# A nanobody against a SAF domain-containing protein from Actinoplanes lutulentus

Target sequence: MVGVPVRLADPTALTLVRAGQRVDLLHPGDPGTAVASNALVLEVSGKGDPTTGGLLLALRPDEAERAVAAADQGFAILIRPG

Starting nanobody, numbered sequentially like the target: QVQLVESGGGVVQAGGSLRLSCAASGSISNIRRVAWYRQAPGNVRRLVAAILLRSGRTNYEDSVRGRFTISRDNAENTVSLQMNSLKPEDTAIYYCNVWLLINGVIRPNDSWGQGTQVTVSS

In silico complex, binder last:
């Protein structure tokens, strides 16, 4: 597992997620294709700040490569019930 | 810590070419991604091109696709941005930055270099 910081397309979603939850990470241009599935949220930072807010996710190496490739874009998430 | 130096900028006419270089020093073995950004006056810094060093996968902003090429030179331990068919709208300060694997986390380097100015005249 590798930690990867990700930014959200809609940073207000940061108020809905907490460390320890699981999320699916979705590509902003293709939300039908998951970048990562069932990723553990390690940290939530900068809630409500669209320029600094984000999630630190624990990703498998292949997922991490996909997330880092698109890292300058805002991602969408689906919060899994816990 | 990684220190970054951009070079290769200059003044060229529209349609011309330039090759930018990004030299990294310090703890460079942990670099996983190198990217070029540009910032025109009054605008935010925007991604231009990126390369993932493990897979070689590249990504480009739409406005530069087919004109710019990011590549790695293993012999010189540098990453270059070849810019062809330059347009006045490519005028900007160009910066490189890296993402590092440190303690199990891949994250962007905290500091930026001075950048290199590219000016494209009509």
């Amino acid at each position: 597992m590798v930690g990867v910081p990700v930014r959200l397309a809609d940073p207000t979603a940061l108020t809905l997620v907490r460390a320890g939850q699981r999320v699916d990470l979705l590509h902003p241009g293709d939300p039908g294709t998951a970048v990562a599935s069932n990723a553990l949220v390690l940290e939530v930072s900068g809630k409500g700040d669209p320029t600094t807010g984000g999630l630190l996710l624990a990703l498998r190496p292949d997922e991490a490569e996909r997330a880092v490739a698109a890292a300058d874009q805002g991602f969408a998430i689906l919060i899994r019930p816990g | 810590q990684v220190q970054l130096v951009e070079s290769g900028g200059g003044v060229v006419q529209a349609g011309g070419s330039l090759r930018l270089s990004c030299a990294a020093s310090g703890s460079i073995s942990n670099i996983r991604r190198v990217a070029w950004y540009r910032q025109a006056p009054g605008n935010v810094r925007r991604l231009v091109a990126a390369i993932l060093l493990r897979s070689g996968r590249t990504n480009y902003e739409d406005s530069v696709r087919g004109r710019f090429t990011i590549s790695r030179d293993n012999a010189e331990n540098t990453v270059s941005l070849q810019m062809n068919s330059l347009k006045p709208e490519d005028t900007a300060i160009y910066y490189c930055n890296v993402w590092l694997l440190i303690n199990g986390v891949i994250r962007p380097n905290d500091s930026w270099g001075q950048g290199t100015q590219v000016t494209v005249s009509s």

All structures and effects on binding described here come from computational prediction, not from laboratory measurement.

## Step 1: R33→A/S55→N/I106→S

The model suggests that R33→A/S55→N/I106→S, one edit in each CDR, leaves affinity far lower than at the start. In the starting nanobody, R33 forms a salt bridge with target D72 and both packs against V68 and hydrogen-bonds to its backbone. S55 hydrogen-bonds to target E65, while I106 lies against V2 and V68 and pairs backbones with G3. The variant has no reliable pose, and the blame cannot be apportioned.

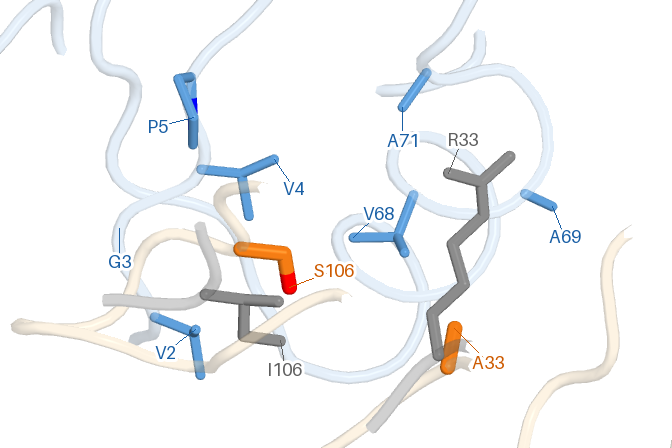
I106→S and R33→A laid onto the earlier pose near target V2, G3 and V68, with old side chains gray, new ones orange and target residues blue. In every panel, a dashed line is a polar contact in that particular model; the text goes by what most predictions agree on, which may be fewer bonds.

## Step 2: G104→V

Binding affinity following G104→V, in CDR3, turns out much lower in the prediction. The backbone hydrogen bond to target G3 survives, and nanobody L52 even gains contact with target V68, so the contacts do not explain the loss. A β-branched residue may suit the loop's conformation poorly.

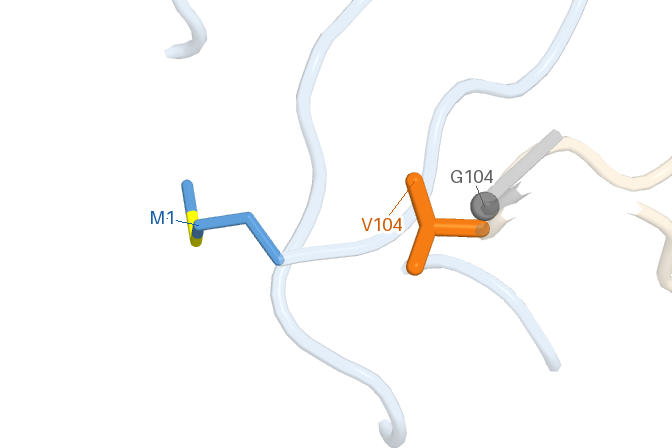
G104→V beside target M1.

## Step 3: I106→R

Should I106→R be adopted in CDR3, the target is expected to be held far more weakly. No dependable pose emerges. Isoleucine sits against target V2 and V68, and those nonpolar neighbours probably offer nothing to offset burying a charge.

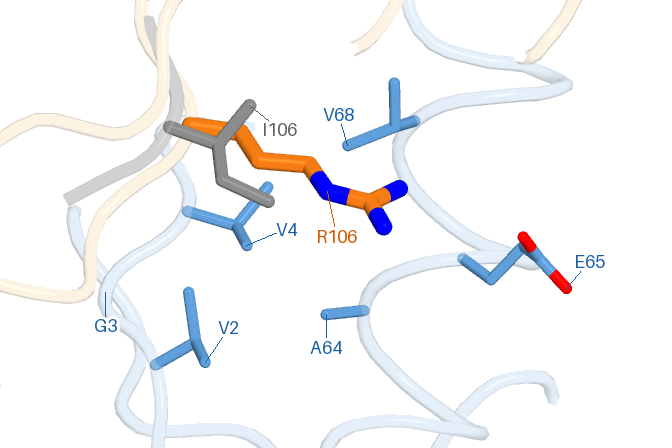
I106→R superposed on the earlier pose near target V2, G3 and V68.

## Step 4: R33→M

The model suggests that R33→M, in CDR1, leaves affinity much lower than before, and it cannot place the nanobody with confidence. Methionine could still lie against target V68, but it can neither pair with D72 nor donate a hydrogen bond to the V68 backbone. Those polar interactions seem to matter.

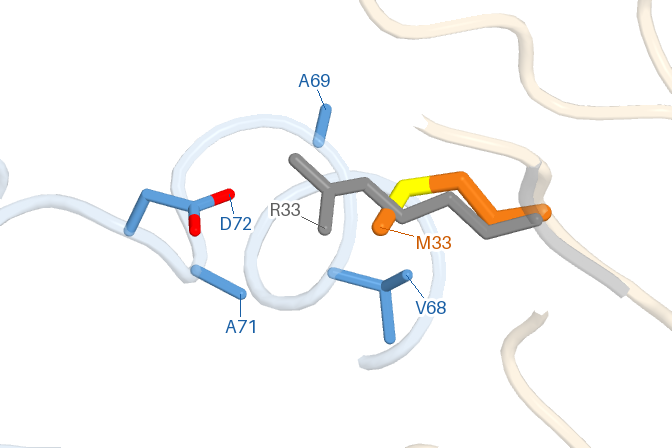
R33→M set into the earlier pose near target V68 and D72.

## Step 5: L52→M

Predicted affinity following L52→M, in CDR2, turns out higher. Leucine packs against target E65 and A69, and methionine keeps both while adding V68. Its longer, flexible side chain plausibly fits this helical surface more closely. This variant becomes the current lead.

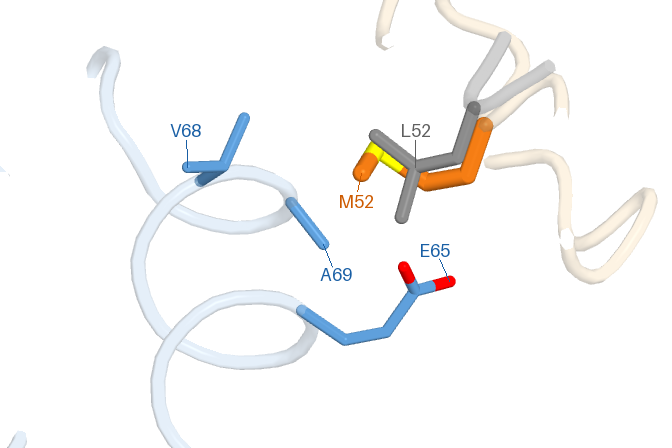
L52→M with target E65, V68 and A69.

## Step 6: M52→Y/W99→F/I106→P

Should M52→Y/W99→F/I106→P be adopted, the target is predicted to be held much more weakly. Tyrosine puts a stiff ring where methionine meets the target helix. In CDR3, phenylalanine shrinks the tryptophan that covers target P5, V68 and A71, and proline removes the backbone NH at 106. Any of these could account for the lack of a credible pose.

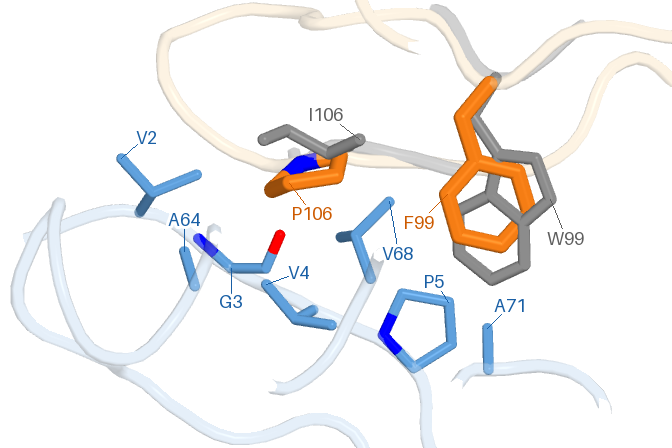
I106→P and W99→F laid onto the earlier pose near target G3, P5, V68 and A71.

## Step 7: R107→W

The model suggests that R107→W, in CDR3, leaves affinity far below that of the current lead, with no trustworthy pose. The arginine only grazes target P5 and L56, so lost contacts hardly explain so large a drop.

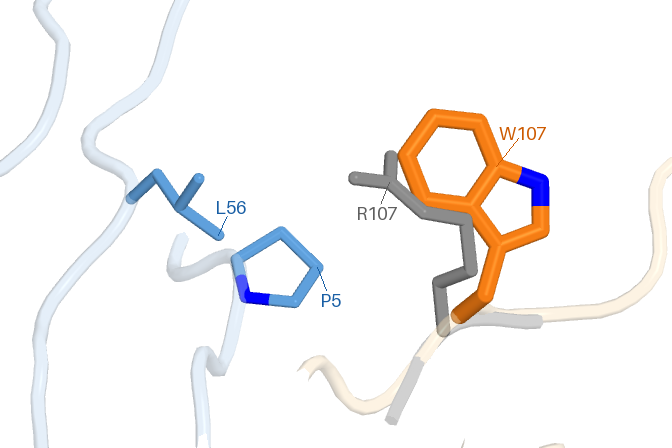
R107→W superposed on the earlier pose beside target P5 and L56.

## Step 8: R33→L

Computed affinity following R33→L turns out much lower, and the binding mode is uncertain. Like methionine, leucine offers a hydrocarbon surface to target V68 but no charge for D72, strengthening the inference that packing alone is insufficient here.

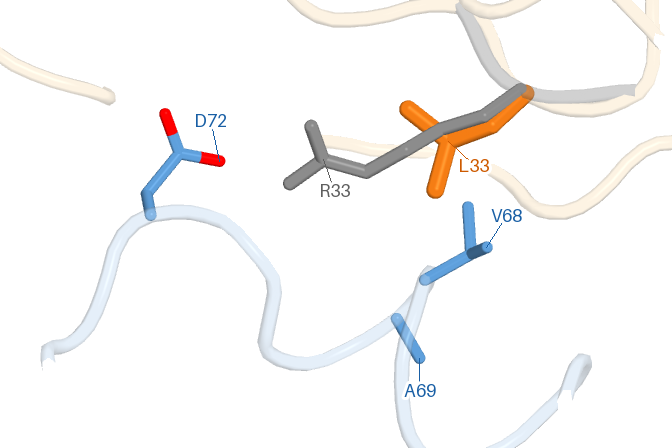
R33→L set into the earlier pose near target V68, A69 and D72.

## Step 9: R33→L/L101→V/G104→A

Should R33→L/L101→V/G104→A be adopted, the modelled hold on the target will be far weaker. In CDR3, L101 merely brushes target V2, and G104 bonds to G3 through its backbone. R33→L already loses the pose by itself, so we learn little about the other edits beyond their failure to rescue it.

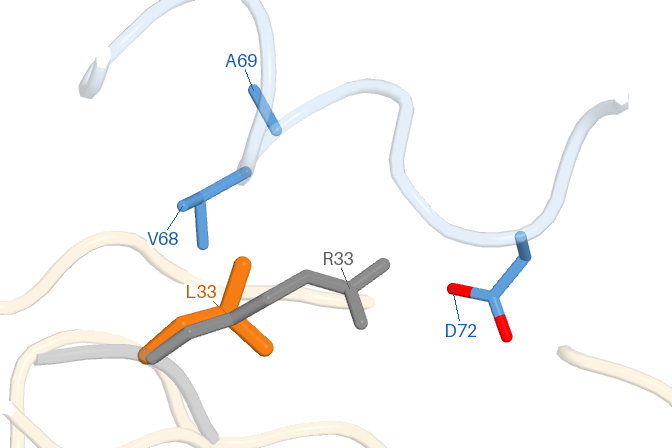
R33→L laid onto the earlier pose beside target V68, A69 and D72.

## Step 10: S55→D/I106→R/P108→A

The model suggests that S55→D/I106→R/P108→A leaves affinity much lower, without a convincing pose. Aspartate replaces a hydrogen-bond donor to target E65 with a like charge, and alanine loosens CDR3 where P108 lightly touches target P5. Still, I106→R does comparable damage alone and may be explanation enough.

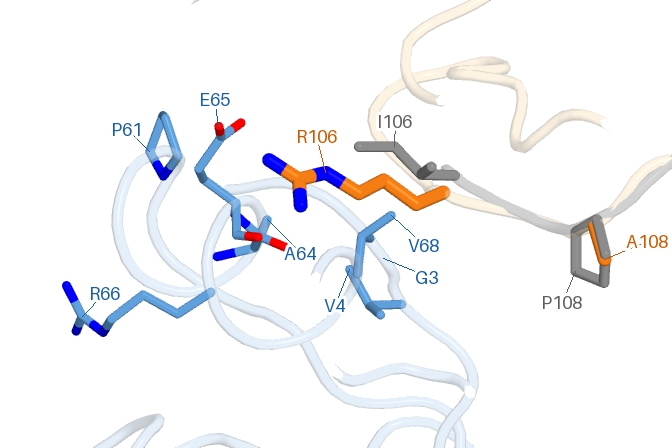
I106→R and P108→A superposed on the earlier pose near target G3, V4, E65 and V68.

## Step 11: R33→K

Binding affinity following R33→K turns out higher in the model. Lysine retains the salt bridge to target D72, the hydrogen bond to the V68 backbone and the packing on V68, although nanobody W99 loses its contact with target P5. The contacts do not explain the gain, but positive charge looks like the essential feature here. K33 joins M52 in the current lead.

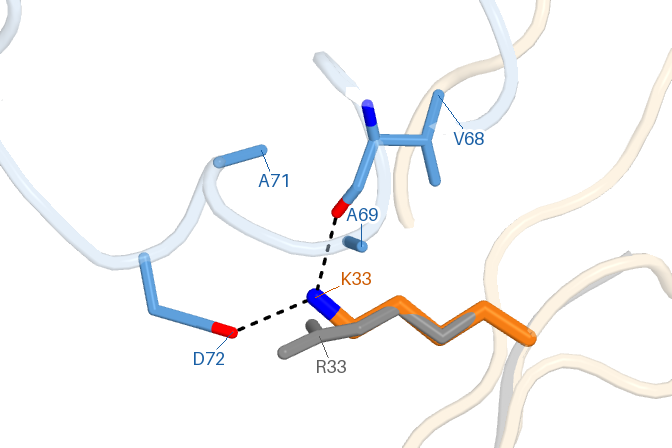
R33→K with target V68, A69 and D72.

## Step 12: G104→R

Should G104→R be adopted, the target is expected to be held about equally tightly. Arginine keeps the backbone bond to target G3 and adds no contact. Bulk is evidently tolerated, which fits the idea that valine's trouble is its branching. The current lead keeps glycine.

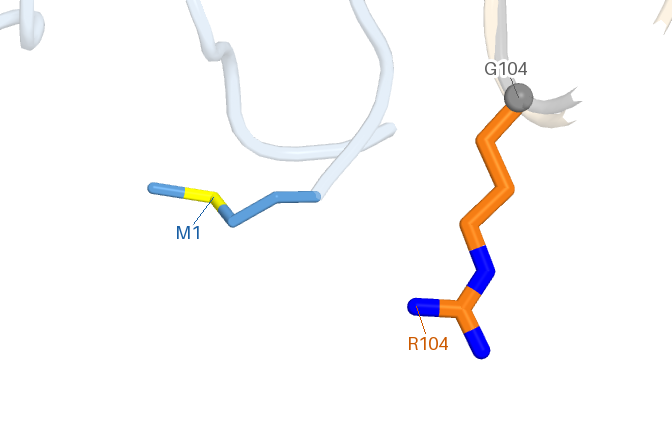
G104→R beside target M1.

## Step 13: V105→E

The model suggests that V105→E, in CDR3, leaves affinity far lower than before, and it finds no secure pose. Valine packs against target G3, between two nanobody residues that bond to that glycine's backbone. Glutamate probably loses this snug nonpolar fit and brings a charge that is costly to desolvate.

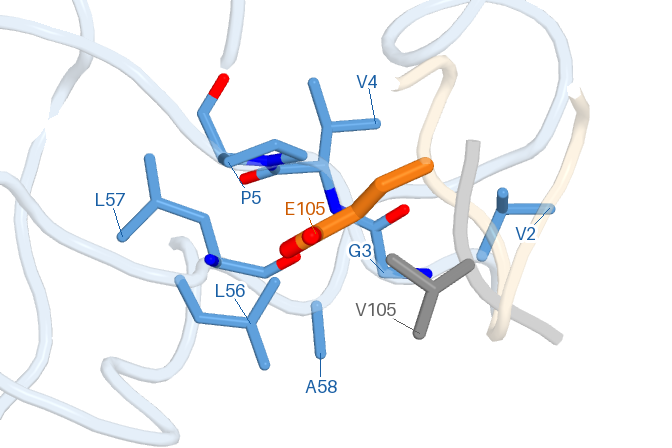
V105→E set into the earlier pose near target G3, P5 and L56.

## Step 14: R54→K/R57→A/N59→T

Predicted affinity following R54→K/R57→A/N59→T, all in CDR2, turns out essentially unchanged. Position 54 has no persistent target contact either way, and alanine gives up R57's glancing touch on target R66. N59 hydrogen-bonds to the backbone of target A69, which threonine only skims. These contacts appear dispensable, unless the effects cancel. The current lead stands.

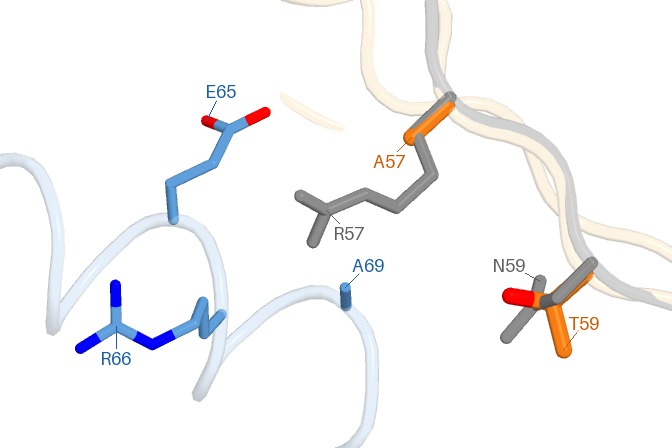
N59→T and R57→A near target E65, R66 and A69.

## Step 15: K33→W/S55→N/N59→I

Should K33→W/S55→N/N59→I be adopted, the target is predicted to be held far more weakly, with no well-defined pose. The edits remove the charge facing target D72, alter the partner of E65 and delete the side-chain donor to the A69 backbone. Given the other neutral residues at 33, tryptophan is the likeliest cause, though it is not tested alone.

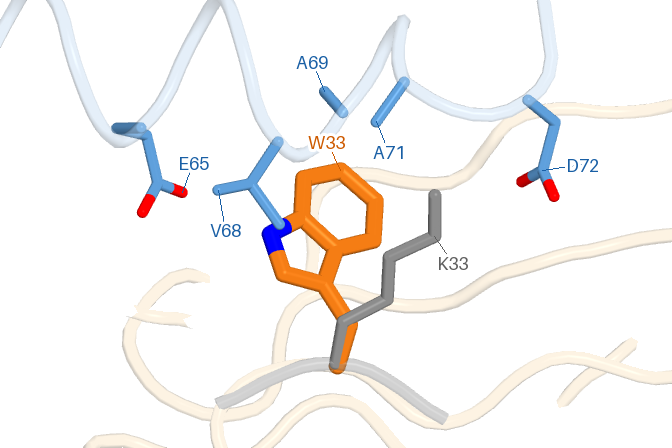
K33→W laid onto the earlier pose near target V68, A69 and D72.

## Step 16: I106→P

The model suggests that I106→P leaves affinity much lower, and the pose becomes unreliable. Proline has no backbone NH to offer target G3 and less reach toward V2 and V68. Alongside the arginine result, this implies that the position needs both a strand-compatible backbone and a nonpolar side chain.

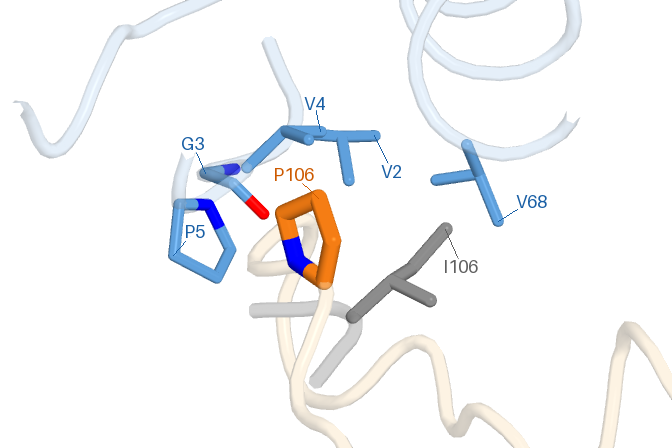
I106→P superposed on the earlier pose near target V2, G3 and V68.

## Step 17: S55→T

Computed affinity following S55→T, in CDR2, turns out about the same. Both hydroxyls hydrogen-bond to target E65, and the extra methyl group finds no new partner. Serine stays in the current lead.

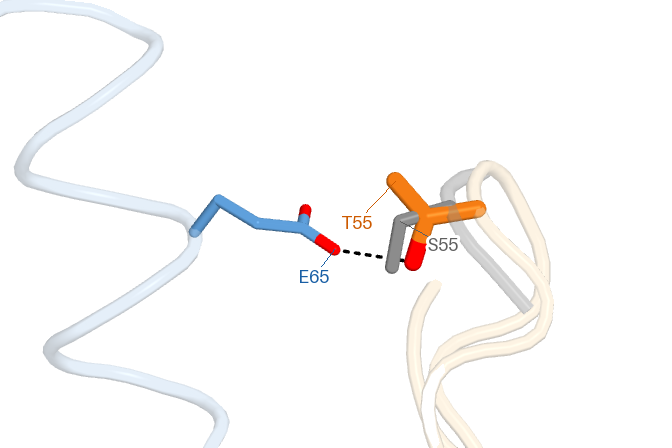
S55→T with target E65.

## Step 18: L53→S/G104→N/R107→W

Should L53→S/G104→N/R107→W be adopted, the target is expected to be held more tightly. Position 53, in CDR2, has no lasting target contact before or after. N104 keeps the backbone bond to target G3 and adds a hydrogen bond to the M1 backbone. W107 packs against target P5, as R107 does by this stage, and nanobody K33 gains a hydrogen bond to the backbone of target A69.

The new bonds could explain the gain, but no edit can be credited individually. R107→W alone was strongly unfavourable in an earlier background, so its effect seems to depend on context. All three edits pass into the current lead.

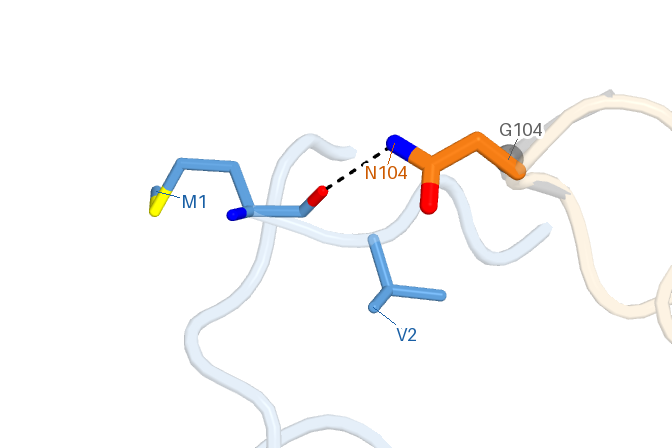
G104→N beside target M1 and V2.

## Step 19: W99→M

The model suggests that W99→M, in CDR3, leaves affinity lower than before. Tryptophan spans target V68 and A71, whereas methionine retains only A71. The broad ring is probably needed to cover both, and W99 stays.

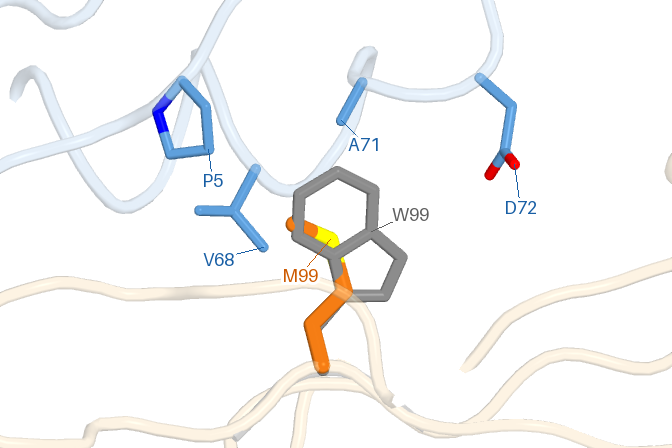
W99→M near target P5, V68, A71 and D72.

## The final design

The best design is that of step 18, carrying R33→K/L52→M/L53→S/G104→N/R107→W. Its predicted binding is far better than that of the starting nanobody, and its interface is modelled with confidence.

Final sequence: QVQLVESGGGVVQAGGSLRLSCAASGSISNIRKVAWYRQAPGNVRRLVAAIMSRSGRTNYEDSVRGRFTISRDNAENTVSLQMNSLKPEDTAIYYCNVWLLINNVIWPNDSWGQGTQVTVSS

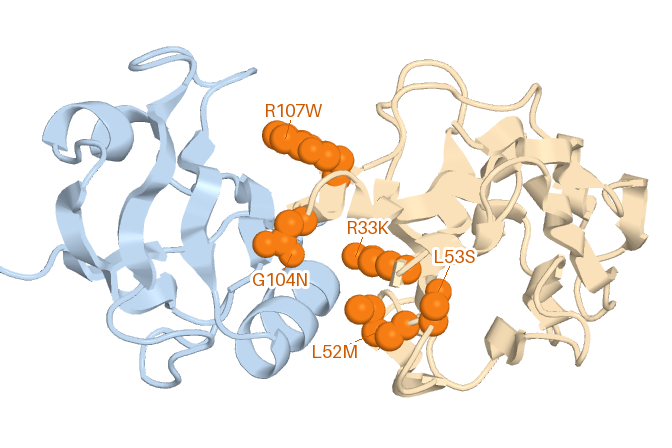
The whole final complex, with the target pale blue, the nanobody pale orange and the side chains that differ from the start as orange spheres.

## What this target wants from a binder

Around the target's helix and the adjoining D72, the predictions favour a positive charge at nanobody position 33, with lysine ahead of arginine. Framework Y37 hydrogen-bonds to D72 and packs against it along with L47, though neither is varied here. Target V68 is the hydrophobic centre, shared by K33, a flexible methionine at 52, a broad tryptophan at 99 and isoleucine at 106. Serine or threonine at 55 supplies a hydroxyl to target E65.

Along the target's N-terminal strand, the predictions favour a CDR3 that pairs its backbone with G3 through positions 104 and 106, with nonpolar side chains at 105 and 106. N104 reaching target M1 and W107 on P5 are supported only in combination with each other and S53. Positions 54, 57 and 59 appear more forgiving.

The predictions argue against a neutral residue at 33, methionine at 99, valine at 104, glutamate at 105, and arginine or proline at 106.